# Reading the Interface Between a Minibinder and a Bacterial Dehydratase

The target is 3-dehydroquinate dehydratase from bacteria, an enzyme of the shikimate pathway. The binder is a 93-residue helical minibinder.

Target sequence: MAPADPTDAARSRAAGTQRRARVMVVHGPNLDLLGEREPGIYGDTSLAELDARLVALGHELGVAVECAQSNAEGTLIDLLHRARRECDAVVINPGGYTHTSVALHDALRALAIPAVEVHLSNLYVREPMRQRSVTAAACRGVIMGLGLDSYLLALRHVVALAAEHAARAPEPAISRGAAPSTTHATTTEPA

Starting binder sequence: GPSAEERRRAIIRLVRRLERLLSEIPVEGEPENVDELAAEMERRLVELAPGVDSRRLRRELRRFRRAYRRMSPEDQEFMDELMAQMLRRLQAA

Computed backbone of the complex, before any changes:
């Protein structure tokens, strides 16, 4: 994977802006049912509404937010691998995989970008099987028990971390069809 | 006029309505913005079988395109981001 063109960073600084940091928000199993089942536990806001609020907050804070949901462990791992390449931070609710998935823990450890784990409910008042997180040790921190605010506060926290990472990390290569060793400057090179 | 928060809430409601239109007029591809998506949906309406209320749907699509074109570039970018998120969610399901 080729690093971002240094000329793009210089042009952004000359214009008084840096490249926009990117955060991936990952929702694990069963979160696609948010707002439809057990509203006494999870509230009545849909996942689409939560995602819209996260995108809006990112827009307000100058951060691009992408949200993704899967019930499948392998897909969640693939999303984290993509975030490793394309994003500057992760907010993740691993769903039930929080308590069992060494594979997801390992994917989080491999990210090389900050990740914050979130939960809508307070895990310590749930069933004993839910009170241990396998994945949290691979994350920067955990916010739980605050409903949707768990996500929103996590996003606010990682904005500065993501911006710091974006300032040091080159923009992912945007040359299409070019070899990684070939230099493409977006300011001087035809696409 | 309306605050930035009020405009953002209105845009979120518009994207939810756009999602419902998509359920009636499915399209494929990766449109770059809301205007491109709406234009593709208008083209698809010509191809849909009898039984689709094409007059109502065409009117709604024209309304979306007019509303989008009147937005500031910042509001357009926000709506485009929400559209992209919506499309990713629908394709992943």
């Amino acid at each position: 994977m080729a690093p971002a063109d240094p000329t793009d960073a210089a042009r952004s600084r000359a214009a008084g802006t840096q490249r926009r940091a990117r955060v991936m928000v990952v929702h694990g199993p069963n979160l696609d049912l948010l707002g439809e089942r057990e509203p006494g536990i999870y509230g009545d806001t849909s996942l689409a509404e939560l995602d819209a609020r996260l995108v809006a907050l990112g827009h307000e804070l100058g951060v691009a937010v992408e949200c993704a949901q899967s019930n499948a462990e392998g897909t969640l791992i693939d999303l984290l691998h993509r975030a490793r390449r394309e994003c500057d931070a992760v907010v993740i609710n691993p769903g039930g995989y929080t308590h069992t998935s060494v594979a997801l823990h390992d994917a989080l450890r491999a990210l090389a970008i900050p990740a914050v784990e979130v939960h809508l409910s307070n895990l310590y008042v749930r069933e004993p099987m839910r009170q241990r997180s396998v994945t949290a040790a691979a994350c920067r921190g955990v916010i739980m028990g605050l409903g949707l605010d768990s996500y929103l506060l996590a996003l606010r926290h990682v904005v500065a971390l993501a911006a710091e990472h974006a300032a040091r990390a080159p923009e992912p290569a945007i040359s299409r069809g070019a070899a990684p060793s070939t230099t493409h400057a977006t300011t001087t090179e035809p696409a | 006029g309306p605050s930035a928060e009020e405009r953002r809430r209105a845009i979120i409601r518009l994207v939810r309505r756009l999602e419902r239109l998509l359920s009636e007029i499915p399209v494929e591809g990766e449109p770059e913005n809301v205007d491109e998506l709406a234009a593709e949906m208008e083209r698809r309406l010509v191809e849909l079988a009898p039984g689709v209320d094409s007059r109502r749907l065409r009117r709604e699509l024209r309304r979306f395109r007019r509303a989008y074109r009147r937005m500031s570039p910042e509001d357009q970018e926000f709506m485009d981001e929400l559209m992209a998120q919506m499309l990713r969610r629908l394709q992943a399901a």

The site centers on a target helix running from A48 to E60, where small nonpolar residues (A48, A52, V55, A56) sit among charged ones (E49, D51, R53, E60) and H59. Beside it lie the strand residues V65, E66 and C67 and the loop residue R20. The binder faces this surface with its helices 1 and 4.

Every structure and outcome here is computed, not measured, so real binding could differ. Each design is compared with the template, meaning the best design so far.

## I25->V + F78->L

Predict the direction in which I25->V, in a binder loop, plus F78->L, on helix 4, shifts affinity for the target.

Prediction: Upward, by a large margin; affinity likely rises. Both edits join the template.

Binder F78 lies against target V55, A56 and H59; L78 keeps A56 and H59. Residue 25 has no steady contact before or after. The pose shifts, bringing binder R8 onto A56 and I12 onto R53. The smaller leucine may allow this closer fit, but the two edits are not separated.

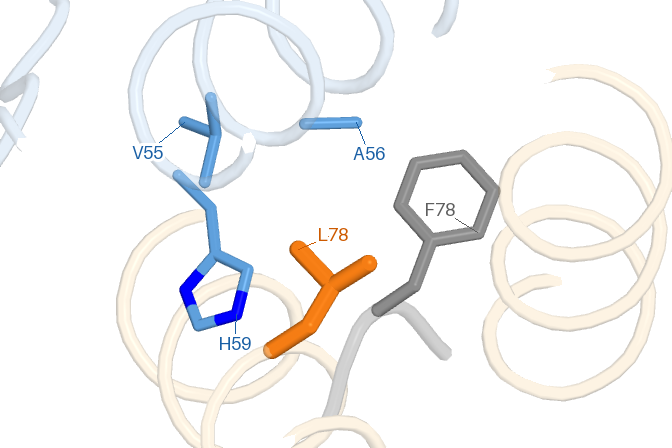
Close-up of F78->L, with the old side chain in gray, the new one in orange and target residues V55, A56 and H59 in blue. Throughout, dashed lines are the polar contacts of just the one model drawn; the text goes by what most predictions agree on, which may be fewer bonds.

## R88->H + Q91->K

Good or bad for binding: R88->H plus Q91->K, both on helix 4?

Prediction: Bad, by a large margin. The template stays.

Binder R88 rests along target E66, while H88 only grazes it. Residue 91 makes no steady contact either way. Losing a long, positive side chain beside a negative residue may contribute, but the pose also shifts, and these contacts alone don't account for so large a drop.

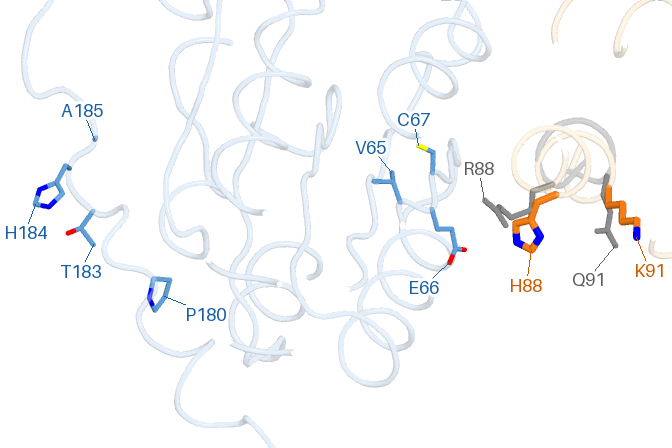
Close-up of R88->H and Q91->K, with target residues including V65, E66 and C67.

## S23->R + P26->G + S54->P

Does the S23->R + P26->G + S54->P variant, edited on helix 1, in a loop and on helix 3, bind the target more tightly than the template does?

Prediction: No, just about as tightly. The template stays.

None of the three binder positions has a steady target contact before or after. The pose shifts, yet the predicted affinity hardly moves, perhaps because all three edits lie away from the interface.

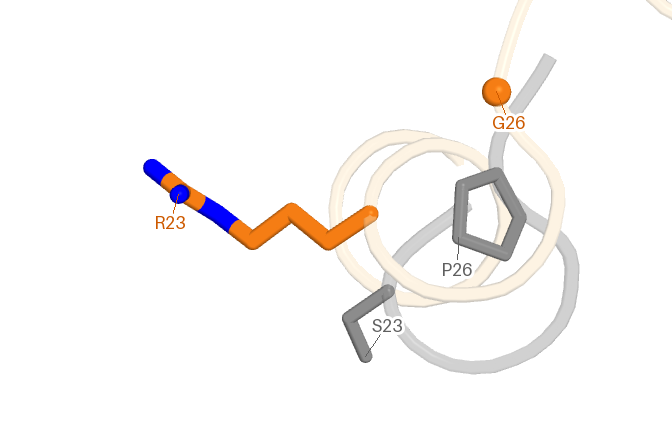
Close-up of S23->R and P26->G, where no target residue is close enough to be drawn.

## E28->D + R88->Q + R89->K

Predict the direction in which E28->D, in a loop, plus R88->Q and R89->K, on helix 4, shifts affinity for the target.

Prediction: Downward, by a large margin; affinity likely drops. The template stays.

Q88 hydrogen-bonds to target E66, where R88 lay against it. R89 nestles against target A48, but K89 makes only slight contact with L47 and A48. Residue 28 touches nothing steadily. The weakened packing at A48 may matter more than the new hydrogen bond, though the edits can't be told apart.

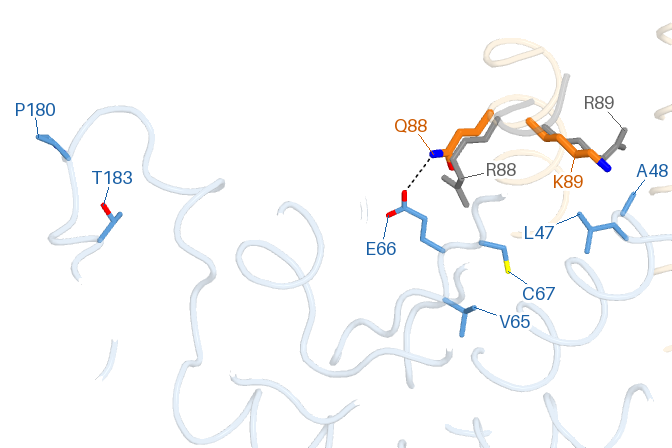
Close-up of R88->Q and R89->K, with target residues including L47, A48 and E66.

## E77->T + Q85->I + R88->H

Good or bad for binding: E77->T, Q85->I and R88->H, all on helix 4?

Prediction: Bad, by a large margin. The template stays.

In the template, binder E77 forms a salt bridge with target R20 and touches H59. Q85 lies against D51, V55 and C67, and its side chain hydrogen-bonds to the backbone of C67. R88 covers E66. With the edits, the model no longer settles on how the proteins fit together, so the new contacts can't be read. Threonine has no charge for R20 and isoleucine cannot hydrogen-bond through its side chain, which may contribute.

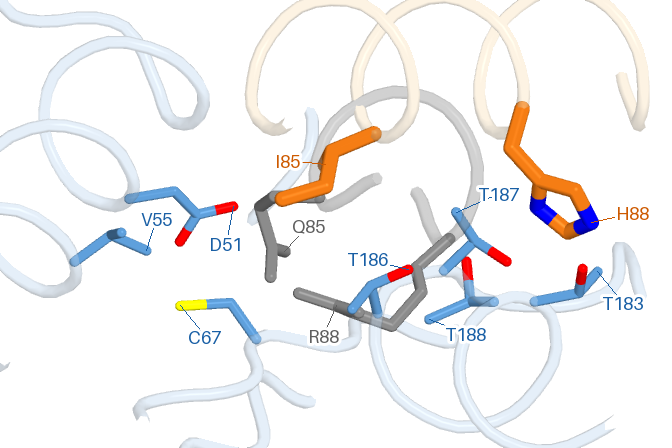
Close-up of Q85->I and R88->H, with target residues including D51, V55 and C67.

## I12->V + E30->S + E77->A

Does the I12->V + E30->S + E77->A variant, edited on helix 1, in a loop and on helix 4, bind the target more tightly than the template does?

Prediction: No, less tightly. The template stays.

Binder I12 reaches target A52, R53 and A56; V12 keeps only A52. A77 loses the salt bridge with R20 and just brushes H59. E81 moves onto H59, and residue 30 remains without a steady contact. Both interface edits shorten a side chain, so lost reach is a plausible cause, but it can't be pinned on either one.

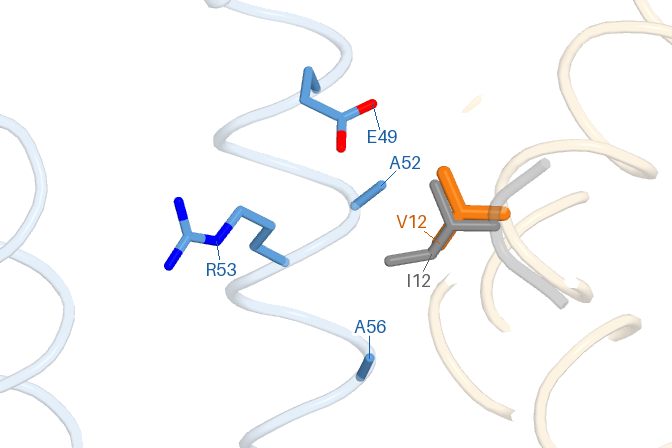
Close-up of I12->V, with target residues E49, A52, R53 and A56.

## R8->E + P31->A

Predict the direction in which R8->E, on helix 1, plus P31->A, in a loop, shifts affinity for the target.

Prediction: Downward; affinity likely drops. The template stays.

Binder R8 lies against target A56, whereas E8 forms a salt bridge with R53. Residue 31 has no steady contact. As the pose shifts, E81 loses its salt bridge with R20 and the backbone of E74 loses its hydrogen bond to H59. The new charge pairing may not repay these losses.

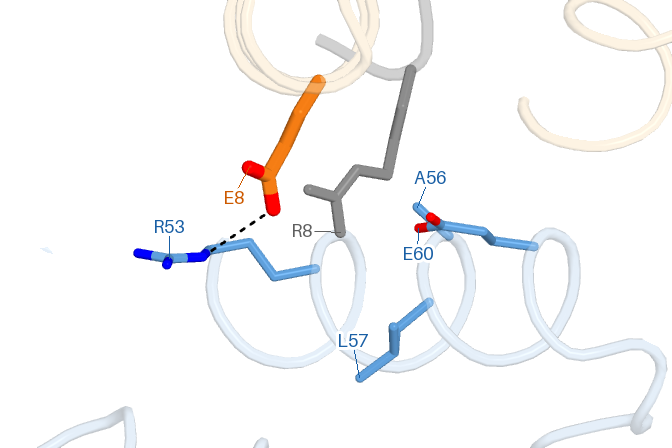
Close-up of R8->E, with target residues R53, A56, L57 and E60.

## E81->D + Q85->H + L87->K

Good or bad for binding: E81->D, Q85->H and L87->K, all on helix 4?

Prediction: Bad, by a large margin. The template stays.

Binder E81 forms a salt bridge with target R20 and a hydrogen bond with H59; D81 keeps only the hydrogen bond. H85 still meets D51 and V55 but loses C67 entirely. R88 also leaves E66, while residue 87 has no steady contact. Aspartate's shorter side chain may explain the lost salt bridge, but the overall drop is shared among the edits.

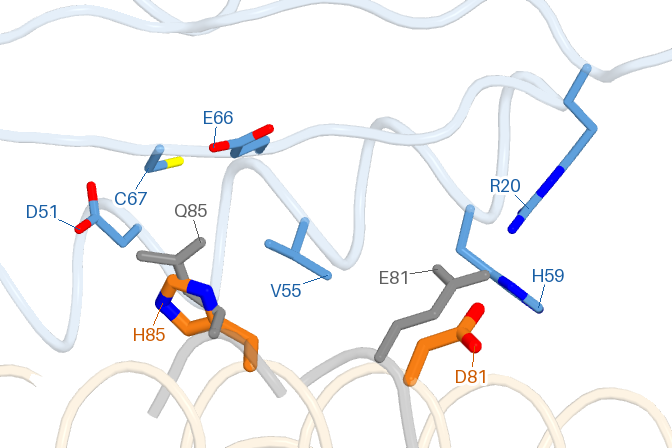
Close-up of Q85->H and E81->D, with target residues including R20, H59 and C67.

## R8->N + E30->N + P50->G

Does the R8->N + E30->N + P50->G variant, edited on helix 1 and in two loops, bind the target more tightly than the template does?

Prediction: Yes, more tightly. All three edits join the template, alongside V25 and L78.

N8 stays against target A56, as R8 did. Binder R9 no longer sits close to the like-charged R53. Residues 30 and 50 have no steady contacts. An uncharged side chain that still reaches A56 may suit this spot, though the loop edits could also contribute.

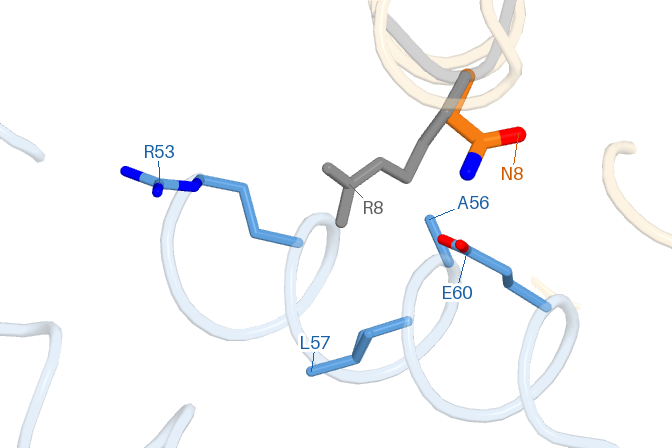
Close-up of R8->N, with target residues R53, A56, L57 and E60.

## S23->R + N30->E + L82->V

Predict the direction in which S23->R, on helix 1, N30->E, in a loop, and L82->V, on helix 4, shift affinity for the target.

Prediction: Downward; affinity likely drops. The template stays.

R23 gains a salt bridge with target E36, and V82 still touches A52 and V55, as L82 did. Residue 30 makes no steady contact. But the pose shifts: N8 leaves A56, I12 trades A52 for E49, and E81 loses R20. Valine's smaller size may fill the site less well, but no single edit can be blamed.

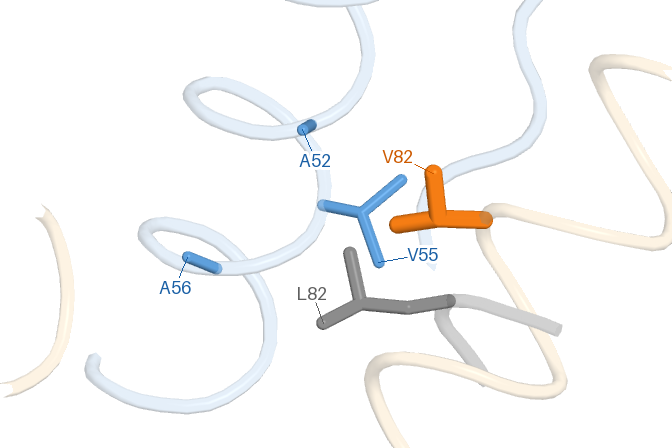
Close-up of L82->V, with target residues A52, V55 and A56.

## I12->V + L82->W + Q85->A

Good or bad for binding: I12->V, on helix 1, plus L82->W and Q85->A, on helix 4?

Prediction: Bad, by a large margin. The template stays.

In the template, binder I12 meets target A52 and R53, L82 meets A52 and V55, and Q85 holds the backbone of C67. The edited complex has no reliable predicted arrangement. Tryptophan may be too bulky here, and alanine cannot replace glutamine's side-chain hydrogen bond; the shares are unknown.

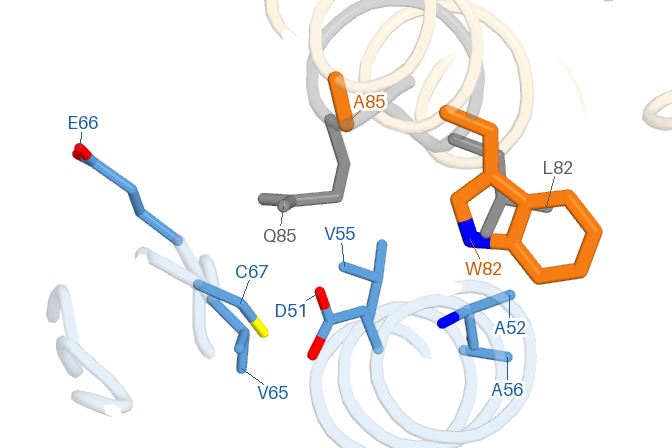
Close-up of Q85->A and L82->W, laid onto the earlier design's pose, with target residues including A52, V55 and C67.

## E81->S + Q85->D + R88->K

Does the E81->S + Q85->D + R88->K variant, edited three times on helix 4, bind the target more tightly than the template does?

Prediction: No, far less tightly. The template stays.

S81 gives up target R20 and H59 for a faint touch on V55. D85 keeps V55 but loses C67 and sits near the like-charged D51. K88 leaves E66 for T186. Repulsion between D85 and D51 may contribute, alongside the other losses.

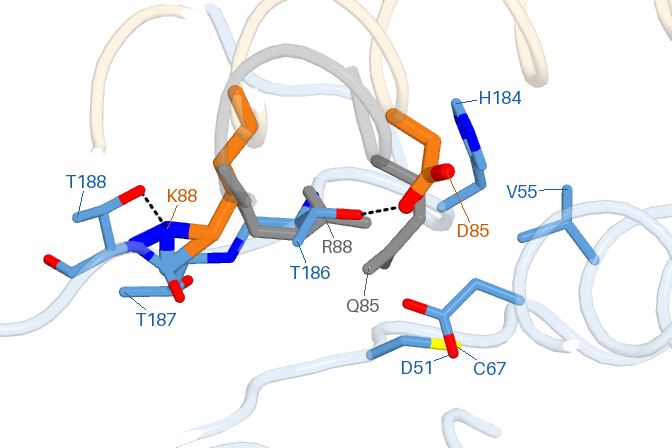
Close-up of Q85->D and R88->K, with target residues including D51, V55, C67 and T186.

## L78->M + R88->A

Predict the direction in which L78->M plus R88->A, both on helix 4, shifts affinity for the target.

Prediction: Downward; affinity likely drops. The template stays.

M78 gains target V55 while keeping A56 and H59, but A88 has no steady contact where R88 covered E66. The pose shifts, N8 leaves A56, and E81 loses both R20 and H59. Those lost polar contacts may outweigh methionine's extra one.

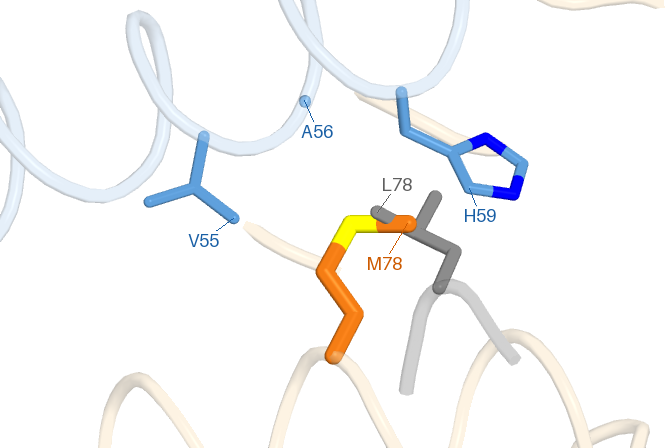
Close-up of L78->M, with target residues V55, A56 and H59.

## R16->K + E74->I + L78->F

Good or bad for binding: R16->K, on helix 1, plus E74->I and L78->F, on helix 4?

Prediction: Bad, by a large margin. The template stays.

In the template, binder R16 forms a salt bridge with target E49, E74 skims H59, and L78 lies against A56 and H59. After the edits, the predicted fit is too uncertain to interpret. Phenylalanine's bulk at 78 may contribute, but lysine and isoleucine arrive with it.

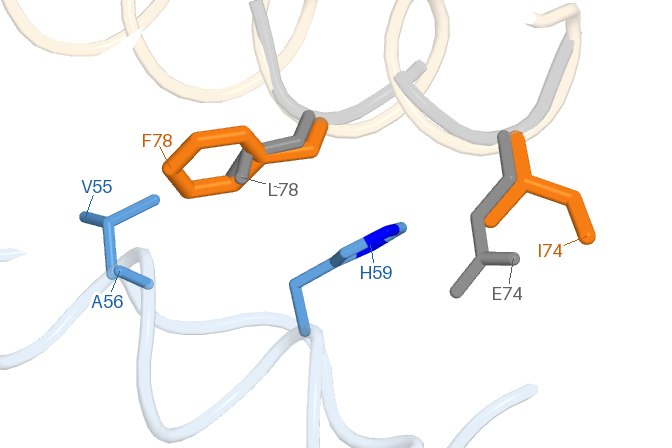
Close-up of L78->F and E74->I, with target residues V55, A56 and H59.

## I12->D + G29->Q + Q85->E

Does the I12->D + G29->Q + Q85->E variant, edited on helix 1, in a loop and on helix 4, bind the target more tightly than the template does?

Prediction: No, far less tightly. The template stays.

Binder I12 meets target A52 and R53, and Q85 meets V55 and C67; residue 29 has no steady contact. The edited complex yields no dependable arrangement. Two new negative charges, one replacing a nonpolar side chain, may suit this partly acidic surface poorly.

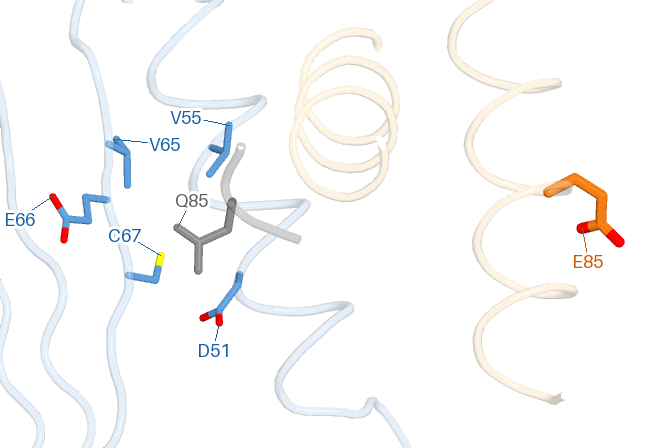
Close-up of Q85->E, laid onto the earlier design's pose, with target residues including D51, V55 and C67.

## N8->E + E74->F + L78->I

Predict the direction in which N8->E, on helix 1, plus E74->F and L78->I, on helix 4, shifts affinity for the target.

Prediction: Downward, by a large margin; affinity likely drops. The template stays.

Binder N8 touches target A56, E74 skims H59, and L78 meets both. With the edits, the model finds no trustworthy fit. Replacing the acid at 74 with a large nonpolar ring may contribute, but the three effects cannot be separated.

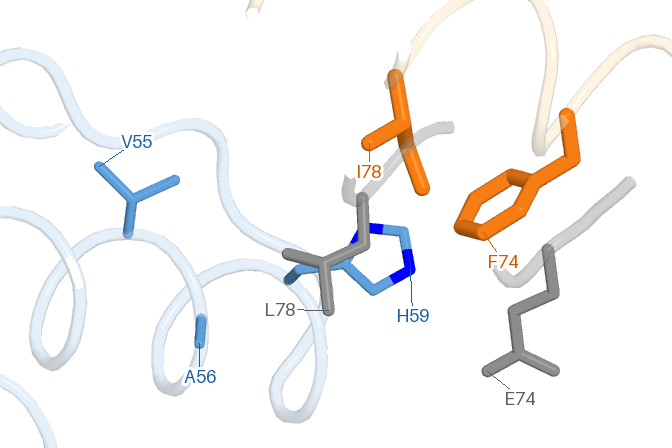
Close-up of L78->I and E74->F, laid onto the earlier design's pose, with target residues V55, A56 and H59.

## E74->D + E81->A + R88->N

Good or bad for binding: E74->D, E81->A and R88->N, all on helix 4?

Prediction: Neither good nor bad; affinity is likely about the same. The template stays.

D74 gains hydrogen bonds to target H59 through both its backbone and its side chain. A81 loses R20 and H59, keeping only a light touch on V55, and N88 loses E66. The new polar contacts at H59 may offset those losses.

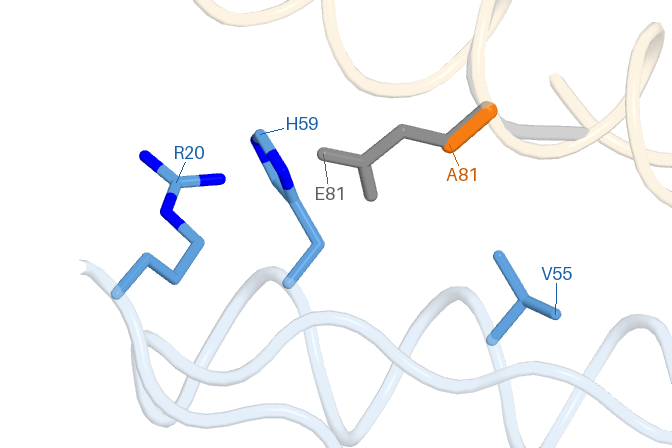
Close-up of E81->A, with target residues R20, V55 and H59.

## The best design

The best design carries N8, V25, N30, G50 and L78. It is predicted to bind far better than the start, with a confidently modelled interface.

Final binder sequence: GPSAEERNRAIIRLVRRLERLLSEVPVEGNPENVDELAAEMERRLVELAGGVDSRRLRRELRRFRRAYRRMSPEDQELMDELMAQMLRRLQAA

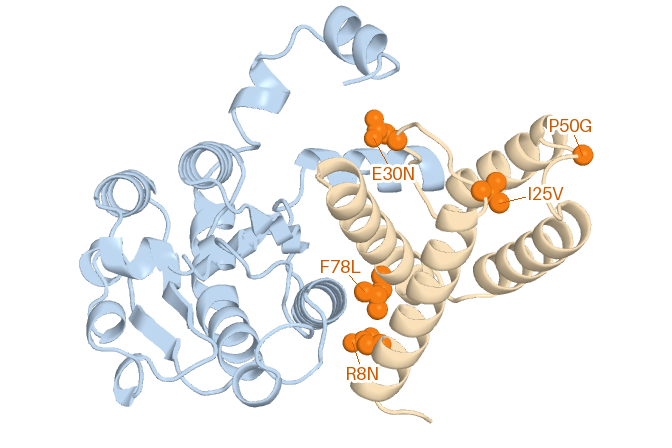
The whole final complex, with the target in pale blue, the binder in pale orange and the side chains that differ from the start as orange spheres.

## What this target wants from a binder

The predictions favor nonpolar side chains of moderate size facing the target helix: I12 near A52 and R53, L82 near A52 and V55, and L78 near A56 and H59. Every replacement tried at these positions in the template lowers predicted affinity, though always in company with other edits.

They also favor Q85, whose side chain reaches the backbone of C67. Isoleucine, histidine, alanine, aspartate and glutamate there all accompany large predicted drops. An acid at 85 looks especially risky near D51.

Charge pairing helps define the edges: R16 with E49, E81 with R20, and R88 along E66. The last two are not strictly required, since A81 and N88 together are tolerated when D74 bonds to H59. R89 seems to suit A48, but only lysine was tried in its place.

At position 8, neutral asparagine is favored over arginine or glutamate, with the same doubt about accompanying edits. The designs to be wary of put bulk at 82, negative charge at 12 or 85, or nonpolar side chains at 74. A new salt bridge is no guarantee either: E8 and R23 each form one, yet their designs are predicted to bind less tightly.